# A nanobody against the SEFIR domain of interleukin-17 receptor D

The target was the SEFIR domain of human interleukin-17 receptor D. The site was mostly helical, with an aromatic patch bordered by polar residues and neighboring loops.

Target sequence: RPKVFLCYSSKDGQNHMNVVQCFAYFLQDFCGCEVALDLWEDFSLCREGQREWVIQKIHESQFIIVVCSKGMKYFVDKKNYKHKGGGRGSGKGELFLVAVSAIAEKLRQAKQSSSAALSKFIAVYFDYSCEGDVPGILDLSTKYRLMDNLPQLCS

Starting nanobody (VHH) sequence: QLQLVESGGGLVQAGGSMRLSCAASGSIINDLMGWHRQAPGKQRELVAAILFNIARYDDSVKGRFTISRDNTKNTVYLQMNSLKVEDTAVYYCARVAYPNNRFGRYWGQGTQVTVSS

The two are predicted to dock like this:
Amino acid sequence: RPKVFLCYSSKDGQNHMNVVQCFAYFLQDFCGCEVALDLWEDFSLCREGQREWVIQKIHESQFIIVVCSKGMKYFVDKKNYKHKGGGRGSGKGELFLVAVSAIAEKLRQAKQSSSAALSKFIAVYFDYSCEGDVPGILDLSTKYRLMDNLPQLCS
Amino acid sequence: QLQLVESGGGLVQAGGSMRLSCAASGSIINDLMGWHRQAPGKQRELVAAILFNIARYDDSVKGRFTISRDNTKNTVYLQMNSLKVEDTAVYYCARVAYPNNRFGRYWGQGTQVTVSS
């Protein structure tokens, strides 16, 4: 069964997180994949580190799906410019920034090694977003608007 | 508080058609809506689902069944054509939603569909 890591912004409100979860259920129901989503994890038990969980899921997953949104682009671009440096102390919403950084590193490595490695990375966005919401650091080779490209996504 | 009410089931001859309805409480526009079925002695299986305007089907029903939604009535439909005896099952409406701050999949009570030869 294909493993999929689903990366999303916690900074786009509850409705966005609900839609992300609906999308995750849809992927499992119809694409026969196992979705890794931090919203479904209980990090309160013996936390080895949320960062380590993210890194492991990105490593072990056959596909990485990034749900792009206005919040993701804003906070990724802000961190990427080192506006405040790499400061710590933010709340739980910054886990997606760790994920995006790790994904960007993997994507850069894949571009240098083979084009087949790039197919692991998929950007999607929902109807309330647009292609301009894809962060530049993620320069993904495959982009989908969910409403227009779903059959290709499930292939 | 979250309610799903199926209707439209019954007895039909093979080759016939039937339309199931599922009325939901509250707006379904951003929810994953679907139909599952369970034959006697078998596990519940996915039949069809719709997210926004995108519908997907189990291979066993493609080309015969059509899922649709009416967001103004908060209702989801399953049009079943060219019915076969193996389509006999209890059909359940399913909704993936966030009622009362608990995200999950929620089920209706089911409606019996019996296809006779």

Every structure and every outcome, whether binding rose, fell or held, was predicted computationally rather than measured. Numbering is sequential along each chain and follows no antibody scheme.

At the start, the nanobody's CDR1 and CDR3 lay along the target helix carrying Asn18, Cys22 and Tyr25. CDR2 covered target Phe23, Phe26 and Phe30 and reached Met147, while framework Leu46 met target Asp29 and Phe30. Each step was made from, and compared with, the best design so far.

## The CDR3 salt bridge

Step 1, R105Y, was probably disfavored by the calculation. Binder Arg105 had rested against target Tyr25 and formed a salt bridge with Asp29. Tyrosine kept the Tyr25 contact but had no positive charge to offer the aspartate, a plausible cost.

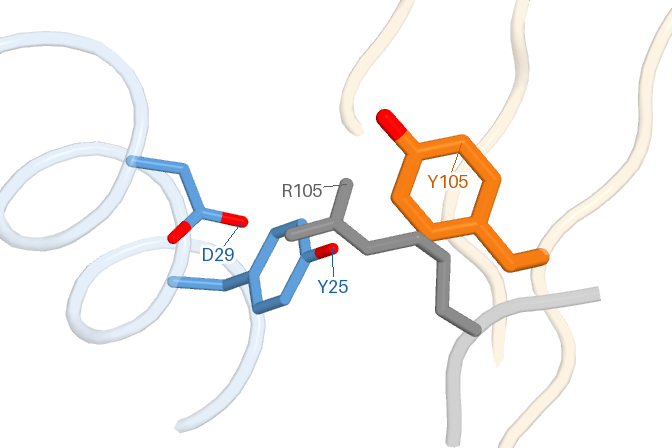
R105Y beside target Tyr25 and Asp29, with the old side chain gray, the new one orange and target residues blue. Here and below, any dashes link polar atoms that lie close in one sampled model; the description keeps to bonds found in a majority of the models.

With R105N in step 2, computed binding went down. The short, neutral asparagine held neither target Tyr25 nor Asp29, and the nanobody shifted. Both replacements gave up the salt bridge, suggesting that arginine's reach and charge mattered. Arg105 stayed.

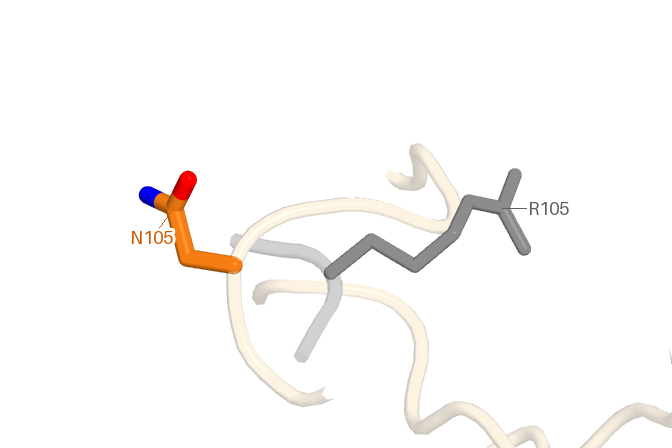
R105N, with the old binder laid onto the new pose and no target residue close enough to draw.

## The helix face and neighboring loops

Step 3 combined L32I, F52M and R56Y, and computed binding was about the same. Binder residue 32 traded target Cys22 for Phe30, and residue 52 left target Val19, Leu146 and Met147 for Phe126. Binder Tyr56 kept target Phe30 but lost Phe26. The pose moved, and the new contacts may have offset those lost. None of these substitutions was kept.

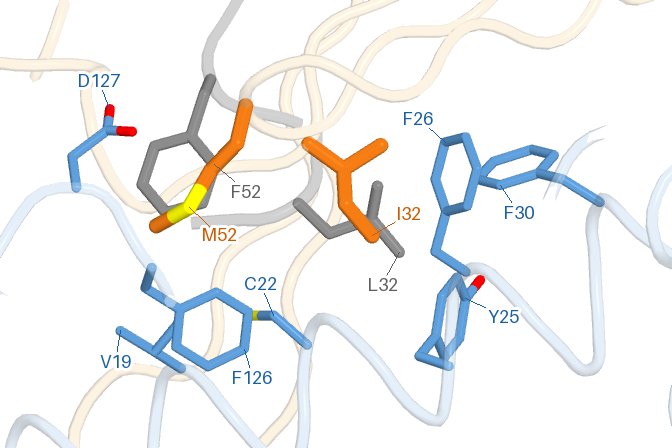
L32I and F52M among target Val19, Cys22, Tyr25, Phe26, Phe30 and Phe126.

The calculation was indifferent to N53G in step 4. Binder Asn53 had leaned on target Met147, which glycine only grazed, so that contact seemed to contribute little. Asparagine remained.

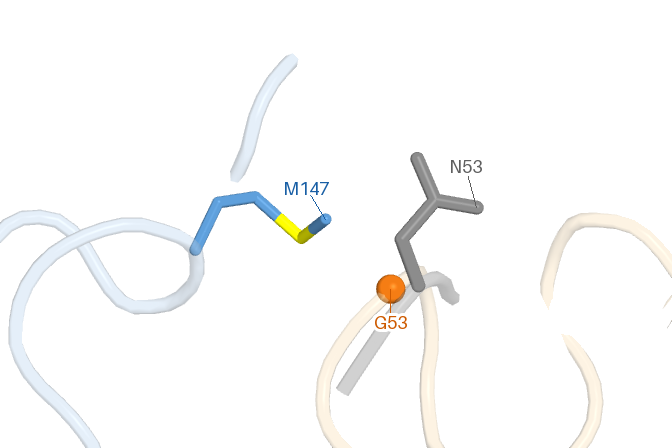
N53G next to target Met147.

Step 5, F103I, also left computed binding about level and was not adopted. Binder Phe103 had spanned target Asn18, Gln21, Cys22 and Tyr25, whereas isoleucine covered just Gln21 and Tyr25. A smaller hydrophobic side chain apparently sufficed on this part of the helix.

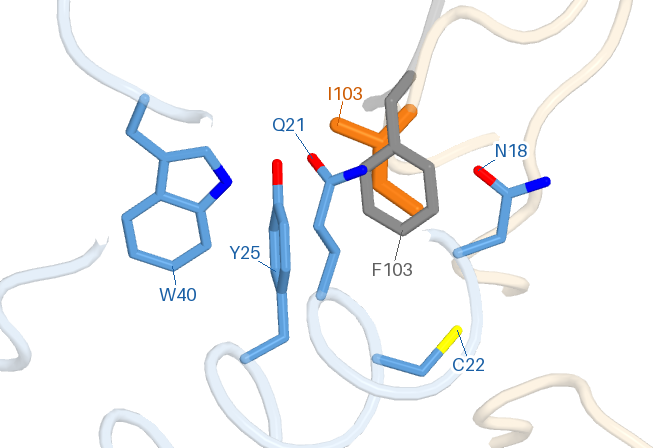
F103I with target Asn18, Gln21, Cys22, Tyr25 and Trp40.

In step 6, F52L, N53G and F103P together were disfavored by the calculation. In a shifted pose, binder Leu52 met target Phe126, and the backbone of binder Gly53 hydrogen-bonded to target Asp127. Binder Pro103, however, only brushed target Tyr25. Lost coverage of the helix may explain the decline, although the proline was never tried alone. The set was dropped.

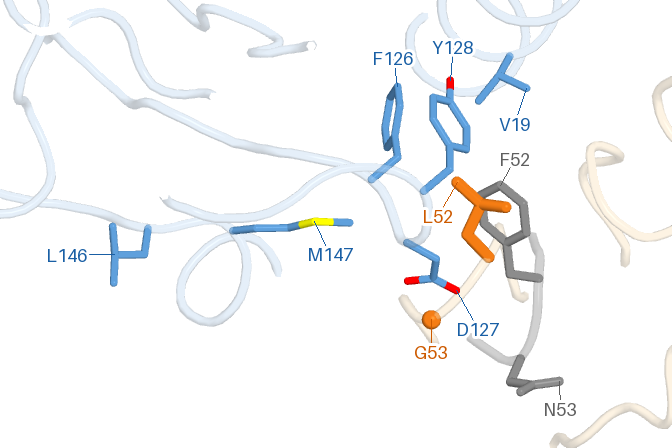
F52L and N53G near target Val19, Phe126, Asp127, Leu146 and Met147.

Step 7 brought I54G, A55I and F103I, and computed binding went down. Binder Ile54 had nestled against target Leu146, Met147 and Leu150, while glycine offered only a hydrogen bond between its backbone and that of target Asp148. Binder Ile55 skimmed target Phe26 and Asn149, and binder Ile103 again met target Gln21 and Tyr25. Since F103I alone had been neutral, the missing hydrophobic side chain at 54 was a likely cause, though not separable from A55I. Nothing was carried forward.

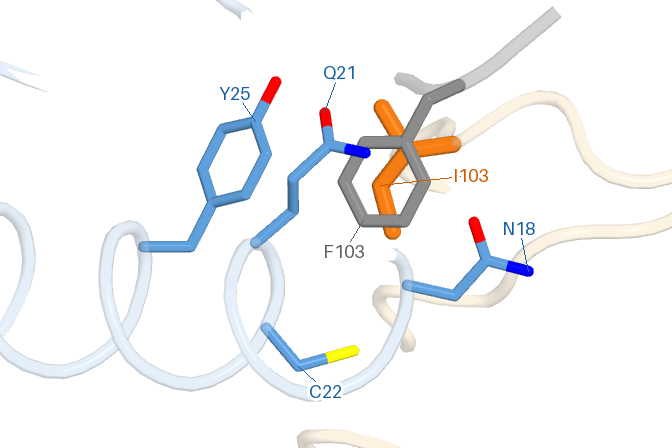
F103I against target Asn18, Gln21, Cys22 and Tyr25.

N53I, in step 8, made no real difference to computed binding. Isoleucine touched target Met147 as asparagine had, and its greater hydrophobicity brought no evident benefit. It was not retained.

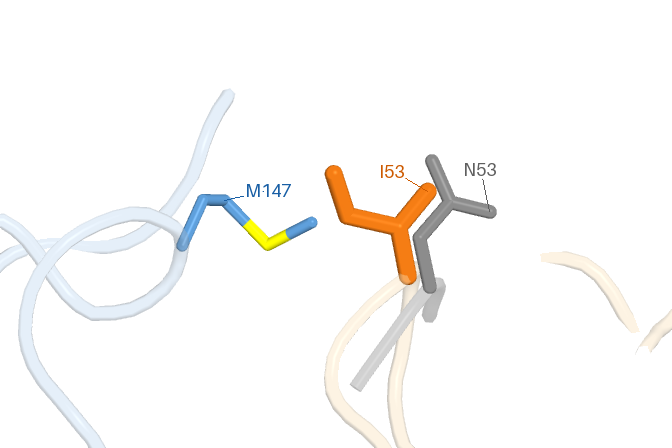
N53I beside target Met147.

## The hydrophobic patch under CDR2

Step 9 joined I54K, R56E and R105L, and computed binding went down sharply. The nanobody could not be placed reliably, so no new contacts were available to explain the result. Chemically, the substitutions put charge where binder Ile54 had met hydrophobic residues, reversed the charge beside target Phe26 and Phe30, and removed the partner of target Asp29. Any of these could have contributed, and all were discarded.

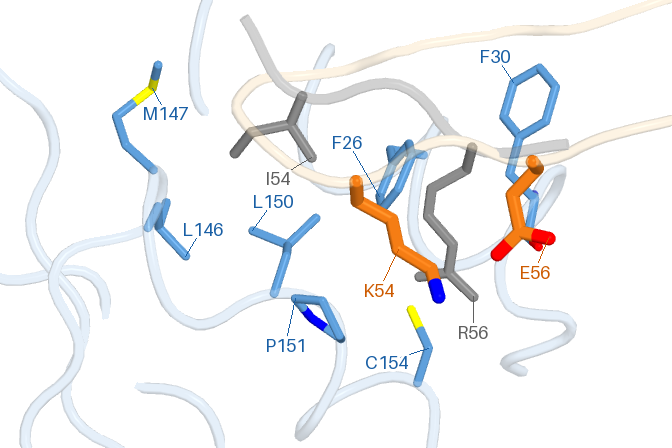
I54K and R56E with target Phe26, Phe30, Leu146, Met147 and Leu150.

Step 10, I54W, was favored by the calculation and gave a new best design so far. Where isoleucine had contacted target Leu146, Met147 and Leu150, tryptophan lay against Phe26 and Leu150. Its broad ring probably bridged the aromatic helix face and the adjacent hydrophobic surface more fully.

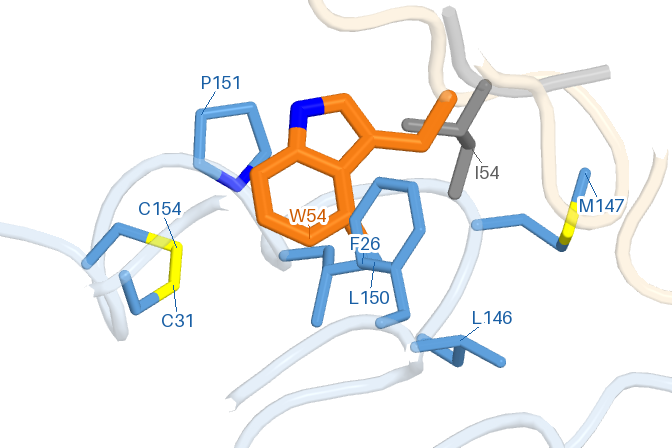
I54W amid target Phe26, Leu146, Met147, Leu150 and Pro151.

## CDR3 at the polar end of the helix

With Y98S, N101Y and F103I in step 11, computed binding went up, and all three were carried forward. Binder Tyr98 had touched target Gln14 and Asn18, and serine kept only Asn18. Binder Tyr101 took over target Gln14 from a position that had previously made no stable contact. Binder Ile103 sat against target Gln21 and Tyr25, and binder Asn53 lost its contact with target Met147. Tyrosine may have been better placed at 101 than at 98, but no single substitution could be credited.

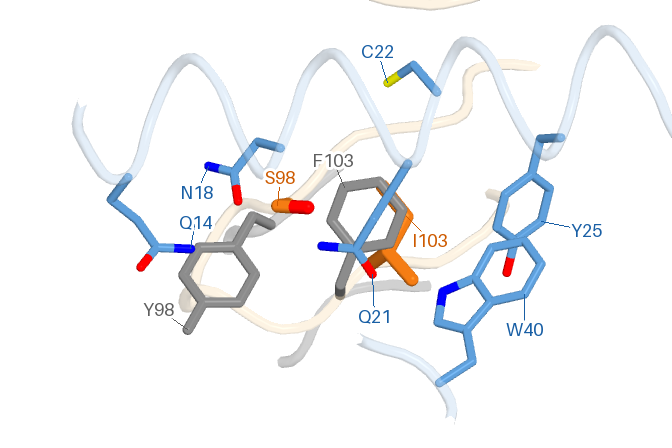
F103I and Y98S with target Gln14, Asn18, Gln21, Cys22, Tyr25 and Trp40.

## The center and edges of CDR2

Step 12, comprising W54F, Y57V and S98H, was disfavored by the calculation and set aside. In the best design so far, binder Trp54 now touched target Phe23, Phe26, Phe126, Met147 and Leu150. Phenylalanine gained Leu146 but lost Phe23 and Phe126. Binder residue 57 still only grazed target Phe30, and residue 98 still met target Asn18. The smaller ring at 54 was therefore a reasonable suspect, though not tested alone.

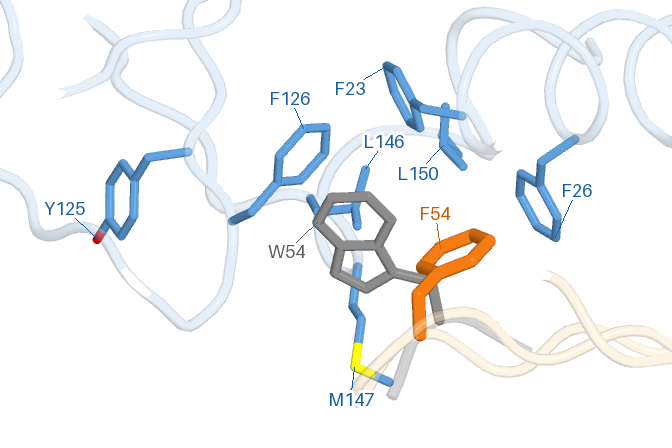
W54F among target Phe23, Phe26, Phe126, Leu146, Met147 and Leu150.

After W54L in step 13, computed binding went down. Of tryptophan's target partners, leucine retained only Phe26. New hydrogen bonds from binder Arg56 to target Asn149 and from binder Ser98 to target Asn18 evidently did not compensate. This single substitution supported the inference that position 54 needed a large aromatic surface, and Trp54 stayed.

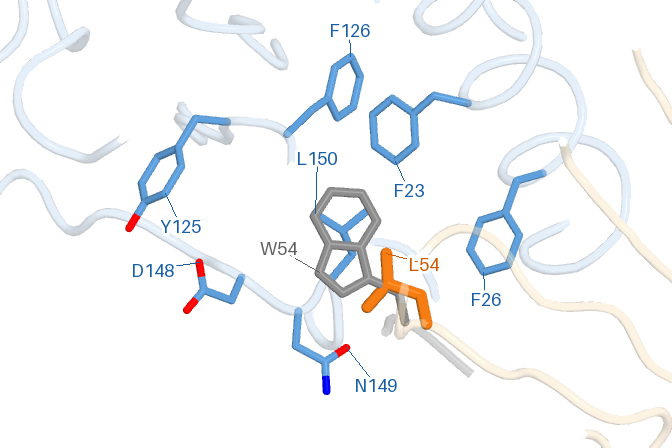
W54L with target Phe23, Phe26, Phe126, Asn149 and Leu150.

Step 14, N53S, was neutral in the calculation and was not kept. Neither asparagine nor serine made lasting contact with the target, in keeping with this position's earlier tolerance of glycine and isoleucine.

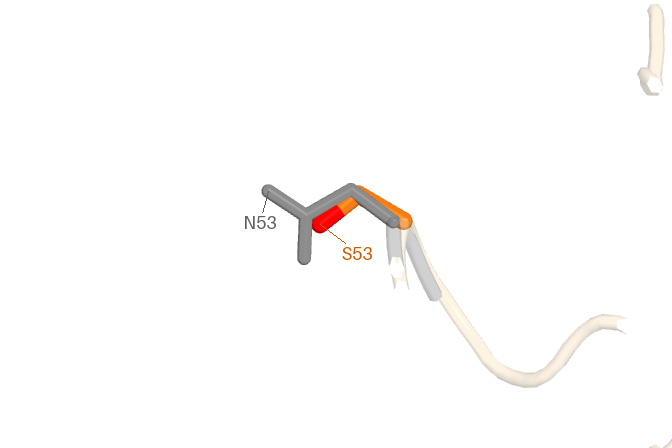
N53S, with no target residue near enough to be shown.

Y57I in step 15 left computed binding essentially unchanged. Binder Tyr57 had made only glancing contact with target Phe30, and isoleucine made no consistent contact, so there was probably little to lose. A new hydrogen bond between binder Asn53 and target Asp148 brought no net gain, and tyrosine remained.

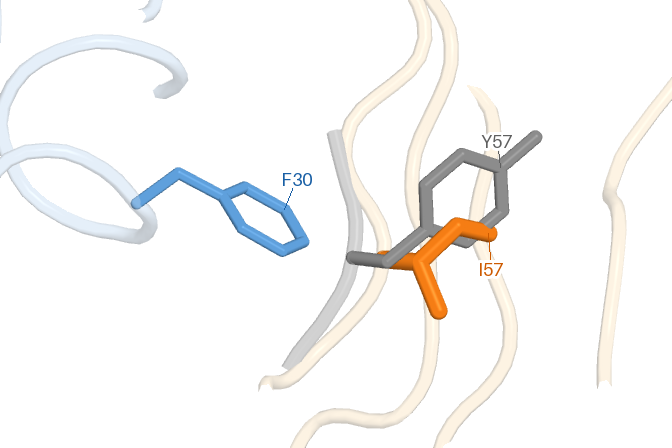
Y57I near target Phe30.

In step 16, F52L was slightly favored by the calculation and was kept. Binder Phe52 by then lay against target Val19, Phe126 and Asp127, and leucine held the latter two. The smaller side chain may have fitted this loop more comfortably, but the contacts alone did not explain the gain.

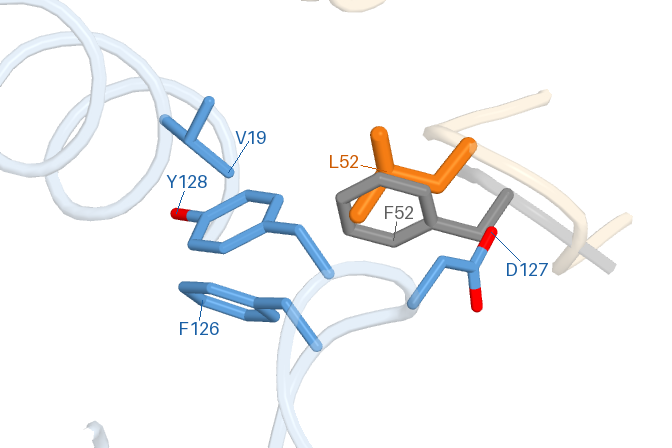
F52L beside target Val19, Phe126, Asp127 and Tyr128.

## The whole interface

The best design overall carried F52L, I54W, Y98S, N101Y and F103I. The calculation favored it over the start by a large margin, and its interface was predicted with confidence.

Final nanobody sequence: QLQLVESGGGLVQAGGSMRLSCAASGSIINDLMGWHRQAPGKQRELVAAILLNWARYDDSVKGRFTISRDNTKNTVYLQMNSLKVEDTAVYYCARVASPNYRIGRYWGQGTQVTVSS

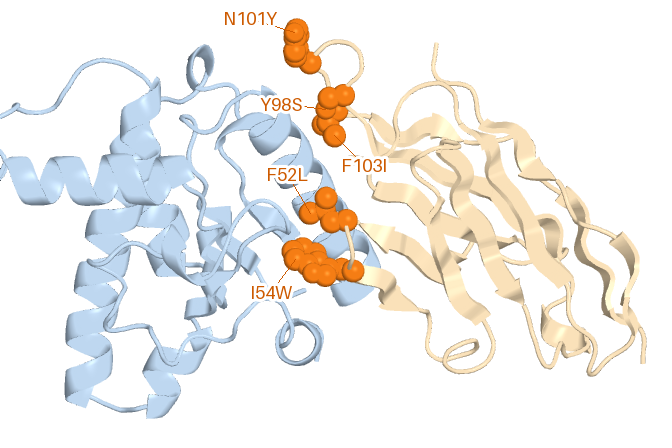
The final complex, with the target pale blue, the binder pale orange and side chains that differ from the start as orange spheres.

The predictions favored a hydrophobic center built around tryptophan at binder position 54, which finally met target Phe23, Phe126 and Met147. Beside it, leucine at 52 was slightly preferred against target Phe126 and Asp127. Binder Leu32, Leu46, Ala49, Leu51, Arg56 and Val96 covered the target surface from Cys22 to Phe30, although none was varied alone.

In CDR3, the predictions favored arginine at 105 to pair with target Asp29, and isoleucine or phenylalanine at 103 against target Gln21 and Tyr25. Binder Ser98, Tyr101 and Ile103 were favored as a set, with the tyrosine reaching target Gln14. Binder positions 53 and 57 tolerated the single substitutions tried.

The predictions argued against shrinking binder residue 54 or giving up the salt bridge at 105. On the weaker evidence of combined substitutions, they also argued against proline at 103, lysine at 54 and glutamate at 56.